The target is a TetR family transcriptional regulator from Nocardiaceae.

Target sequence: MARTTFSTDDLLDAAREVILERGPRAATITAIAARAGAPTGSIYHRFASVDELLVRVWLRAVQRTQQVRPDGSDAAGDPVEMAVRLALAFYDHCVETPQDTLLLDRLRREDVLHLDLDPALRAEVQATDRDTAALMAALTRNVFGRAGRRESDLVVLAVIDLPHSFVQRYLQSGKKPPRSRREKLPDAVRAVLTDPNVPAQGPGESQLPVPNSIPST

Starting minibinder: SIKEAYFLEILLVLAIQSLKNEIKKLKEEGDEENEEEIKRLEKELKKAKAILKAIERFIDEYERKNNS

Folding the sequences together gives this model.
Amino acid sequence: MARTTFSTDDLLDAAREVILERGPRAATITAIAARAGAPTGSIYHRFASVDELLVRVWLRAVQRTQQVRPDGSDAAGDPVEMAVRLALAFYDHCVETPQDTLLLDRLRREDVLHLDLDPALRAEVQATDRDTAALMAALTRNVFGRAGRRESDLVVLAVIDLPHSFVQRYLQSGKKPPRSRREKLPDAVRAVLTDPNVPAQGPGESQLPVPNSIPST
Amino acid sequence: SIKEAYFLEILLVLAIQSLKNEIKKLKEEGDEENEEEIKRLEKELKKAKAILKAIERFIDEYERKNNS
Repeated sequence: MARTTFSTDDLLDAAREVILERGPRAATITAIAARAGAPTGSIYHRFASVDELLVRVWLRAVQRTQQVRPDGSDAAGDPVEMAVRLALAFYDHCVETPQDTLLLDRLRREDVLHLDLDPALRAEVQATDRDTAALMAALTRNVFGRAGRRESDLVVLAVIDLPHSFVQRYLQSGKKPPRSRREKLPDAVRAVLTDPNVPAQGPGESQLPVPNSIPST
Repeated sequence: SIKEAYFLEILLVLAIQSLKNEIKKLKEEGDEENEEEIKRLEKELKKAKAILKAIERFIDEYERKNNS
């Protein structure tokens, strides 16, 4: 049965599939319409350009990540355990939404910001930075009693970079990580946040994806 | 205490993000039945932001006293 209506999410899902199969340059209106089973004209009615469509699928993935919450409240008195719970929640999100996780590896914030965005859309992209920064700053103050750059870098390493690193290779192969890998994440997070010898910056780790950035200052 | 302020800051940041996302979802549905719920959530969002600002002022004052 031919579909006569389709949602914005259907079109964004089609764009994500094209990007993951053939790369971002293959994400043309024609390719996306063919994947969605939609007329090309209907895409033009919803999106001003392919660039807008690419930014919208990126924003959707980032904003879904920013809805991640720690389980329970029994960590209320222990700042490091709060960070462990957030890291596990982000790990689980990545495993449960592998297409978005892989999309954000292939389509980076800097790629999105190089597009010719209208001011309102550019502001939406920039707002995702502020939301992540607010949470990271709050976590950093909770764990360390201050929000210095070194301390913030350690929290990002522990809560963002480590969970992503723990899953990335498996997701790229179309697999789930083994349960034993999830079981080791808490101790890795604790080590980063409590070991004074752990470097605040590892080579290239801050360039890994979701969420994409930490505000400077 | 300062520890309670740090903890409340995390909770309010998360609550504000949840409220923003719910409002956005309801607006995207475009259903006029949602208008009253959107107004209610926008009122809660405004309150949460005001409380967060007060907490951040307290934290900033504490850190200014204890960081110099």

All structures and effects described here come from a model's predictions, not from measurements.

## Candidate 1: K65→R

K65, on the binder's second helix, had no stable contact with the target. With K65→R, computed binding was unchanged. The arginine found no partner either, and the mutation was dropped.

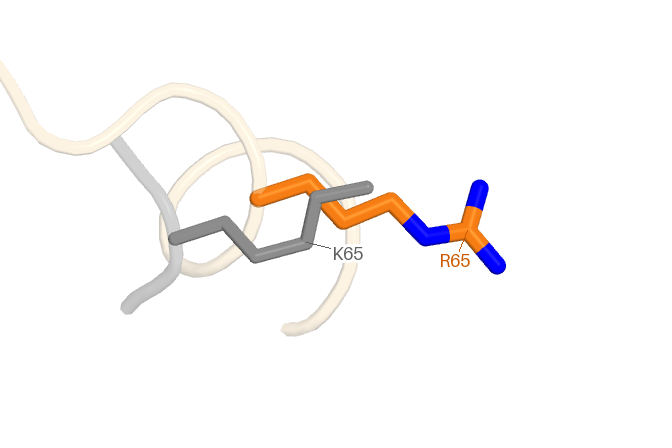
K65→R, with no target residue near enough to draw; close-ups show the old side chain in gray, the new one in orange and target residues in blue. Each close-up shows one of several predicted models, with close polar atoms joined by dashes; the discussion ignores those that don't recur across predictions.

## Candidate 2: I59→H

Also on the second helix, I59 only grazed the target's R141. I59→H was predicted to bind about as tightly as the starting design. Histidine rested against R141, and the binder's F7 and E63 reached the target's A75 and R146, but these additions brought no clear benefit and I59 stayed.

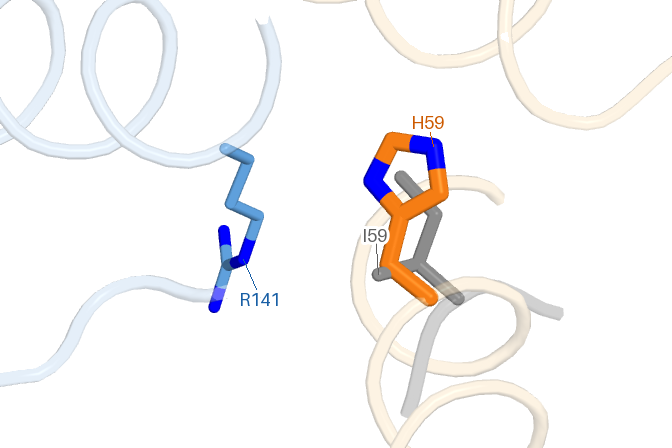
I59→H beside the target's R141.

## Candidate 3: Q17→I

On the binder's first helix, Q17 lay against the target's D131 and hydrogen-bonded to its backbone. Q17→I was predicted to bind far more tightly and became the best design so far.

Isoleucine gave up the hydrogen bond, kept touching D131 and added the target's Q66, while the binder's K24 settled against the target's Q63. Even polar residues have nonpolar stretches of side chain, and covering these with a compact hydrophobic group was probably worth more than the lost bond.

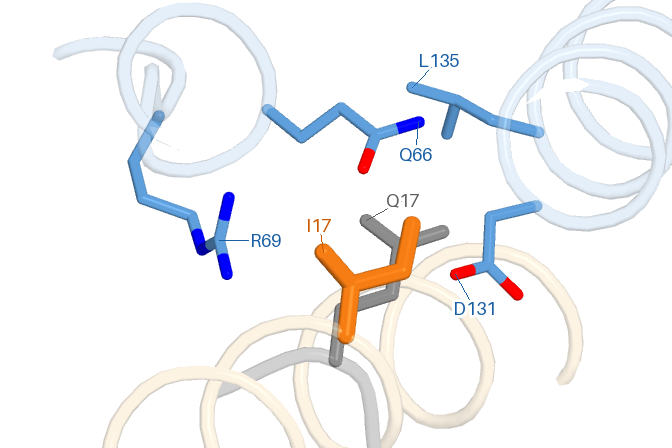
Q17→I among the target's Q66, R69, D131 and L135.

## Candidate 4: I10→M

The binder's I10 nestled among the target's M82, A138, L139 and N142. Computed binding went down sharply with I10→M, which was discarded. Methionine held on to M82 and L139 but lost A138 and N142, suggesting that a long, flexible chain fits this largely hydrophobic pocket less well than a branched one.

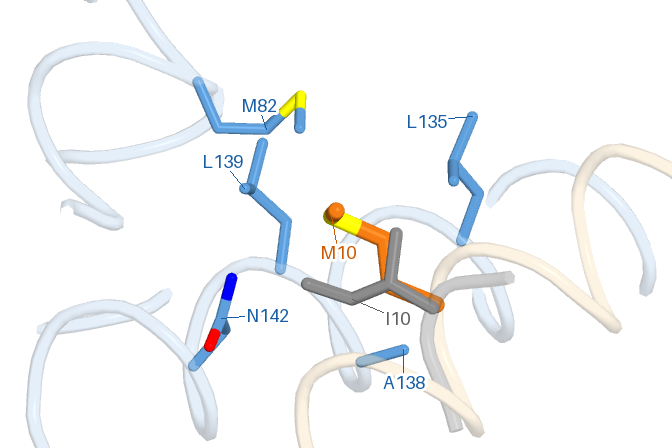
I10→M with the target's M82, L135, A138, L139 and N142.

## Candidate 5: Y6→D/L14→Y

The binder's Y6 lay across the target's R141, N142 and G145, hydrogen-bonding to the G145 backbone. L14 touched the target's R69 and L135, and its own backbone bonded to R69.

Y6→D/L14→Y was expected to reduce affinity greatly and was rejected. The model could not place this binder with confidence, leaving no new contacts to interpret. Losing the ring at position 6, crowding position 14, or both could be responsible.

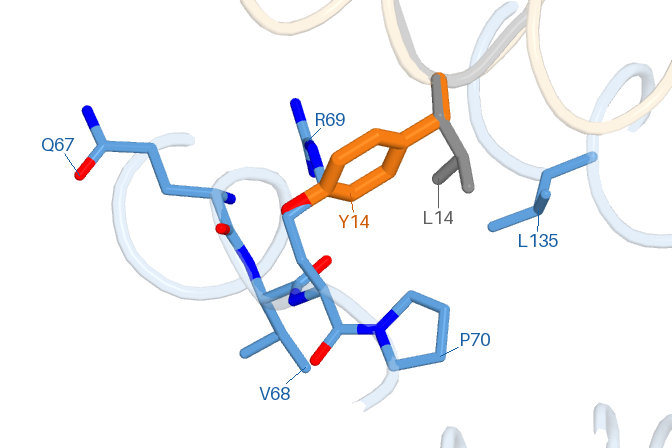
L14→Y laid onto the earlier design's pose, near the target's Q67, V68, R69, P70 and L135.

## Candidate 6: L14→M

L14→M changed only the leucine that sat against the target's R69 and L135. This candidate was predicted to bind more tightly and took over as the best design so far.

Methionine preserved those contacts and the backbone hydrogen bond to R69, and extended to the target's P70 and L86. The length and flexibility that seemed a poor fit at position 10 probably let it reach more hydrophobic surface here.

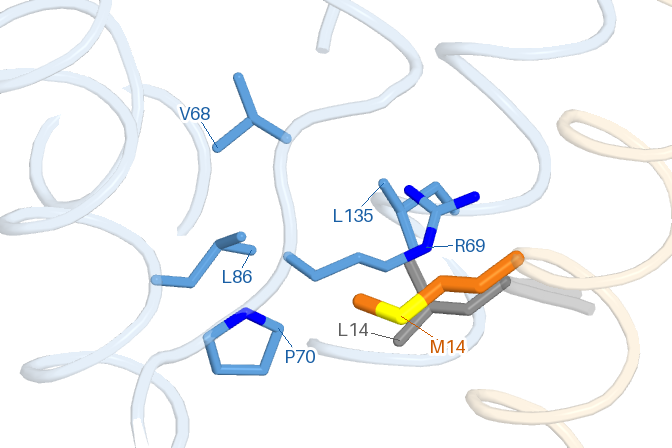
L14→M among the target's V68, R69, P70, L86 and L135.

## Candidate 7: I10→V/K24→R

I10 occupied the pocket formed by the target's M82, A138, L139 and N142. Further along the first helix, K24 hydrogen-bonded to the target's Q63 and formed a salt bridge with E124, but also sat near the like charge of R56. With I10→V/K24→R, computed binding went up, and both mutations were kept.

Valine retained all of isoleucine's partners despite being smaller. Arginine lay against Q63, without the salt bridge or the close approach to R56, and the binder's S18 lost a hydrogen bond to the target's Q67. A neater pocket fit or less repulsion may have helped, but neither mutation was tested alone.

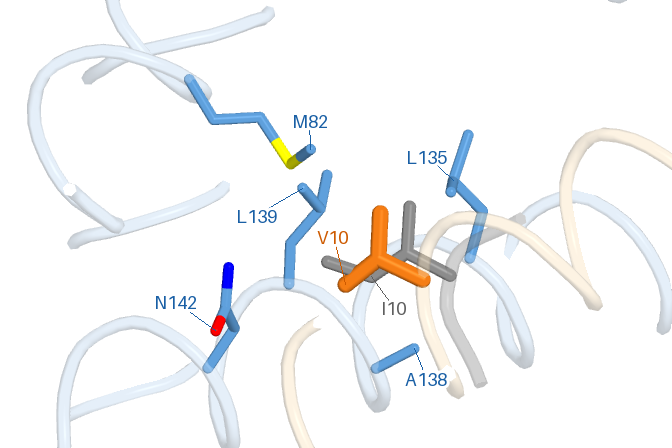
I10→V with the target's M82, L135, A138, L139 and N142.

## Candidate 8: Y6→W/S18→T/E35→K

Y6 covered the target's R141, N142 and G145, S18 hydrogen-bonded to the target's R69, and E35 on the second helix had no lasting contact. Y6→W/S18→T/E35→K was expected to enhance affinity, making it the best design so far.

Tryptophan covered the same residues with a broader ring, though without tyrosine's hydrogen bond to G145. Threonine bonded to both Q67 and R69, while K35 stayed clear of the target. The two interface mutations are the likelier contributors, but their shares cannot be separated.

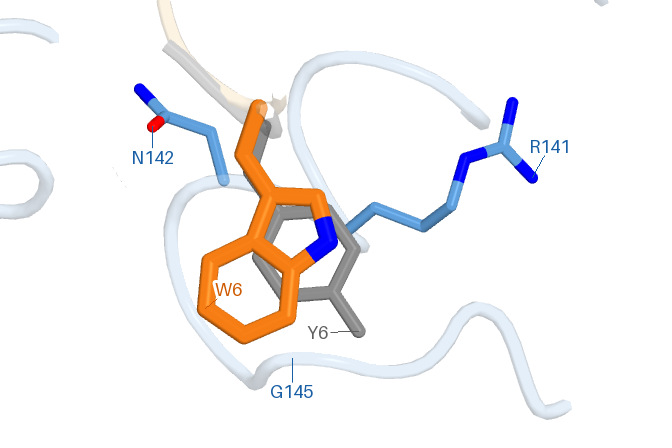
Y6→W against the target's R141, N142 and G145.

## Candidate 9: F7→P/N67→G

The binder's F7 rested on the target's A76 and M82, while its N67, in the tail, had no regular partner. Computed binding held roughly level with F7→P/N67→G, and neither mutation was adopted. Proline merely brushed the target's A75 and N142, and glycine made no stable contact.

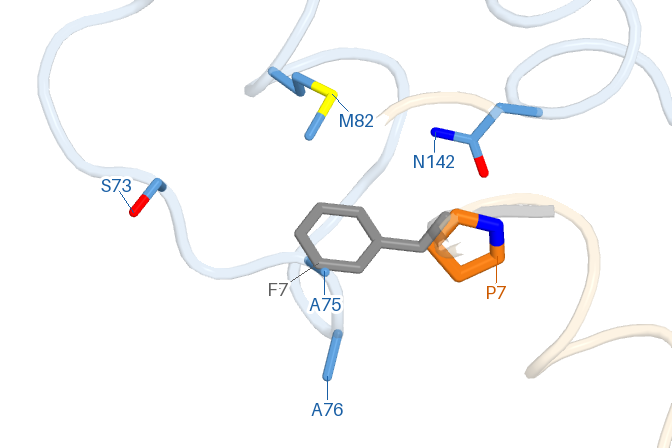
F7→P near the target's S73, A75, A76, M82 and N142.

## Candidate 10: F7→P

On its own, F7→P removed the ring that touched the target's A76 and M82. Predicted affinity again stayed about the same, so F7 remained. Proline sat against A75 and N142 instead. The ring appears dispensable, and proline may be tolerated because it lies fairly near the start of the helix.

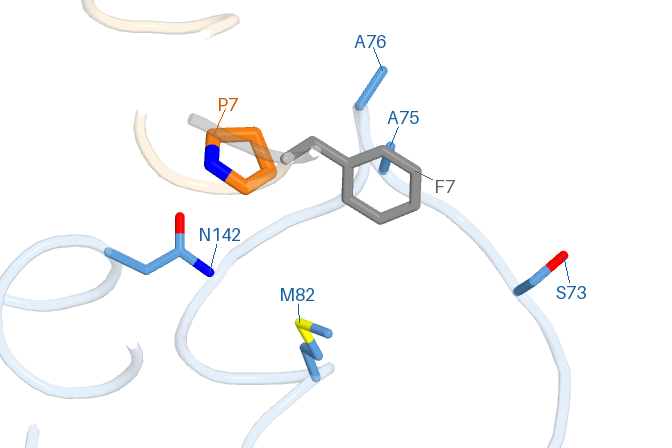
F7→P alone, with the target's S73, A75, A76, M82 and N142.

## Candidate 11: N21→H/E28→M

On the first helix, N21 touched the target's Q67, and E28 had no consistent contact. N21→H/E28→M was expected to leave affinity much as it was and was not carried forward. Histidine simply took over the Q67 contact, and methionine found nothing to hold.

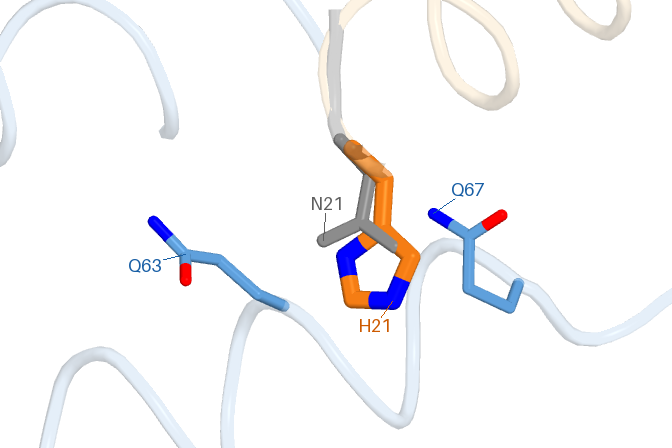
N21→H beside the target's Q63 and Q67.

## Candidate 12: W6→F/I17→Y

W6 lay over the target's R141, N142 and G145, and I17 sat against its Q66 and D131. W6→F/I17→Y was predicted to bind far more weakly and was set aside.

Phenylalanine kept tryptophan's partners. Tyrosine lost Q66, touched D131 and L135, and hydrogen-bonded to the D131 backbone, as the original glutamine had. That resemblance suggests position 17 prefers compact hydrophobic packing, although the smaller ring at position 6 may share the blame.

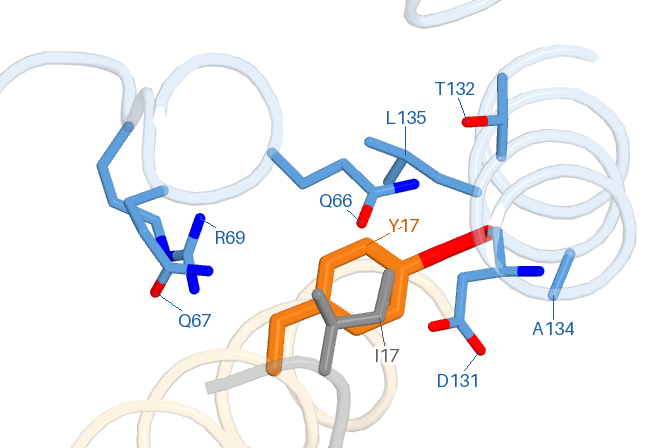
I17→Y among the target's Q66, Q67, R69, D131, T132, A134 and L135.

## Candidate 13: I55→V

I55, on the second helix, did not engage the target. Shortening it with I55→V made no real difference to computed binding. Valine was equally uninvolved, and the isoleucine was retained.

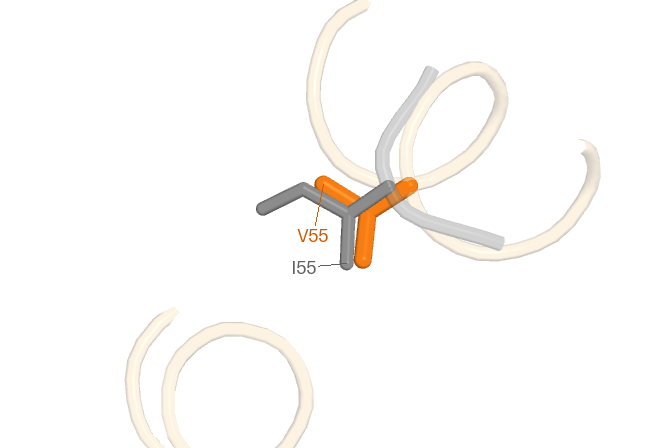
I55→V, with no target residue close enough to show.

## Candidate 14: V10→S

V10 sat in the pocket lined by the target's M82, A138, L139 and N142. V10→S was expected to reduce affinity steeply, so valine stayed.

Serine touched M82 and hydrogen-bonded to the A138 backbone but lost L139 and N142. The binder's F7 gained the target's G77, its L11 and M14 met M82, and M14 slipped away from L86. A small polar group probably leaves the pocket underfilled, and the new contacts did not appear to compensate.

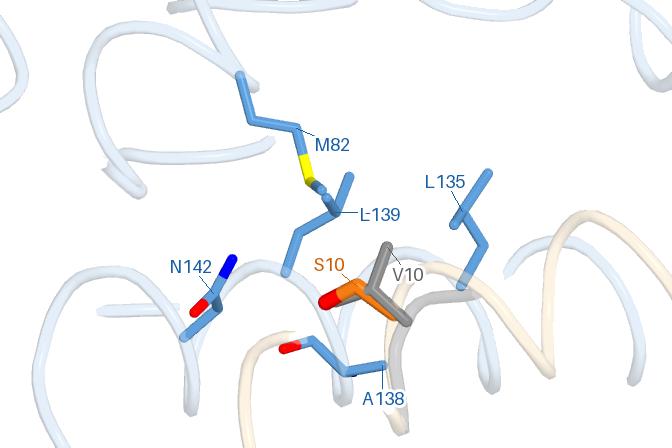
V10→S with the target's M82, L135, A138, L139 and N142.

## Candidate 15: E9→Q/V10→K

The binder's E9 touched the target's A138 and formed a salt bridge with R141, next to V10 in its pocket. Computed binding fell a long way with E9→Q/V10→K, and the pair was rejected.

No reliable bound arrangement emerged. Burying a long, charged lysine would probably be costly, in keeping with the methionine and serine results, but removing E9's charge could also have mattered.

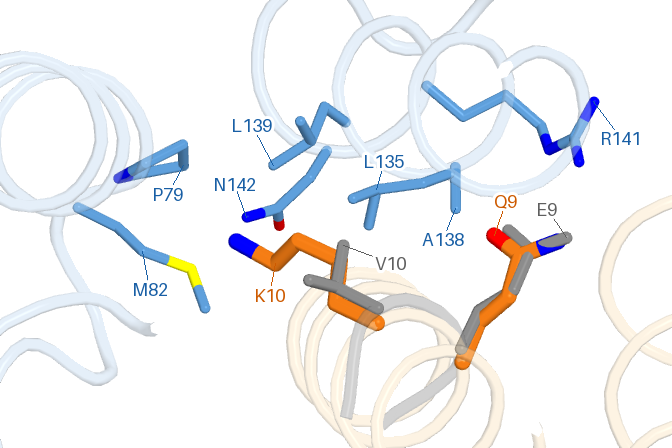
E9→Q/V10→K laid onto the earlier design's pose, near the target's P79, M82, L135, A138, L139, R141 and N142.

## Candidate 16: E28→K

E28→K reversed the charge of a binder residue with no stable target partner. The candidate was predicted to bind about as well as the best design so far and was not kept. Lysine made no lasting contact either, so this position seems to lie outside the working interface.

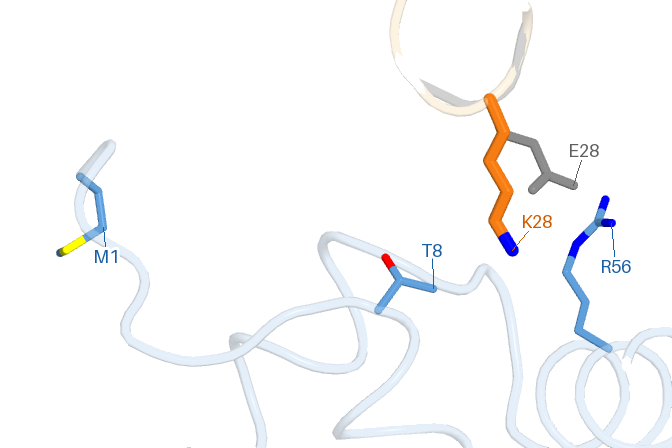
E28→K with the target's M1, T8 and R56.

## Candidate 17: T18→Y

The binder's T18 hydrogen-bonded to the target's Q67 and R69. T18→Y was predicted to bind more weakly, and threonine was retained. Tyrosine leaned on both residues without bonding to either, and the binder's M14 lost its packing against R69. The ring likely holds its hydroxyl too far out to do what serine or threonine did.

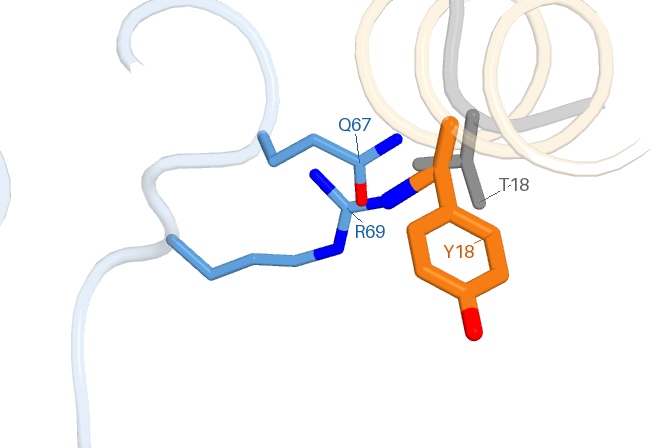
T18→Y beside the target's Q67 and R69.

## What this target wants

The best design overall was candidate 8, carrying Y6→W/I10→V/L14→M/Q17→I/S18→T/K24→R/E35→K. It had a confidently modelled interface and was predicted to bind far more tightly than the starting design.

Final sequence: SIKEAWFLEVLLVMAIITLKNEIRKLKEEGDEENKEEIKRLEKELKKAKAILKAIERFIDEYERKNNS

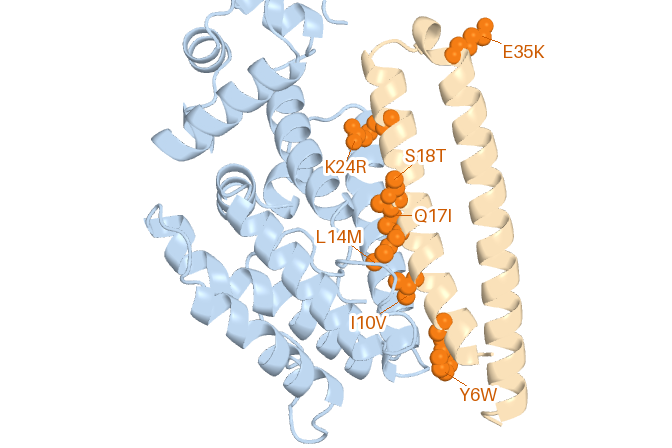
The final complex, with the target in pale blue, the binder in pale orange and side chains that differ from the start as orange spheres.

The predictions favor a hydrophobic stripe along the binder's first helix, with each side chain matched to its site. Position 10 suits branched valine or isoleucine in the target's M82, A138, L139 and N142 pocket. Position 14 suits methionine reaching P70 and L86, and position 17 suits isoleucine against Q66 and D131. Between them, the binder's V13, which was never varied, covers the target's A134 and L135.

Around that stripe, the favored design has a large aromatic at position 6 over the target's R141, N142 and G145, and a short hydroxyl side chain at 18 for Q67 and R69. Its R24 meets the target's Q63, and its E9 and K20 form salt bridges with R141 and D131, though none of these three was tested alone.

The predictions argue against long or polar side chains at position 10 and a bulky ring at 18. Tyrosine at 14 or 17 and aspartate at 6 also look risky, although each was seen only alongside another mutation. The substitutions tried at binder positions 7, 21, 28, 55, 59, 65 and 67 made little difference to computed binding.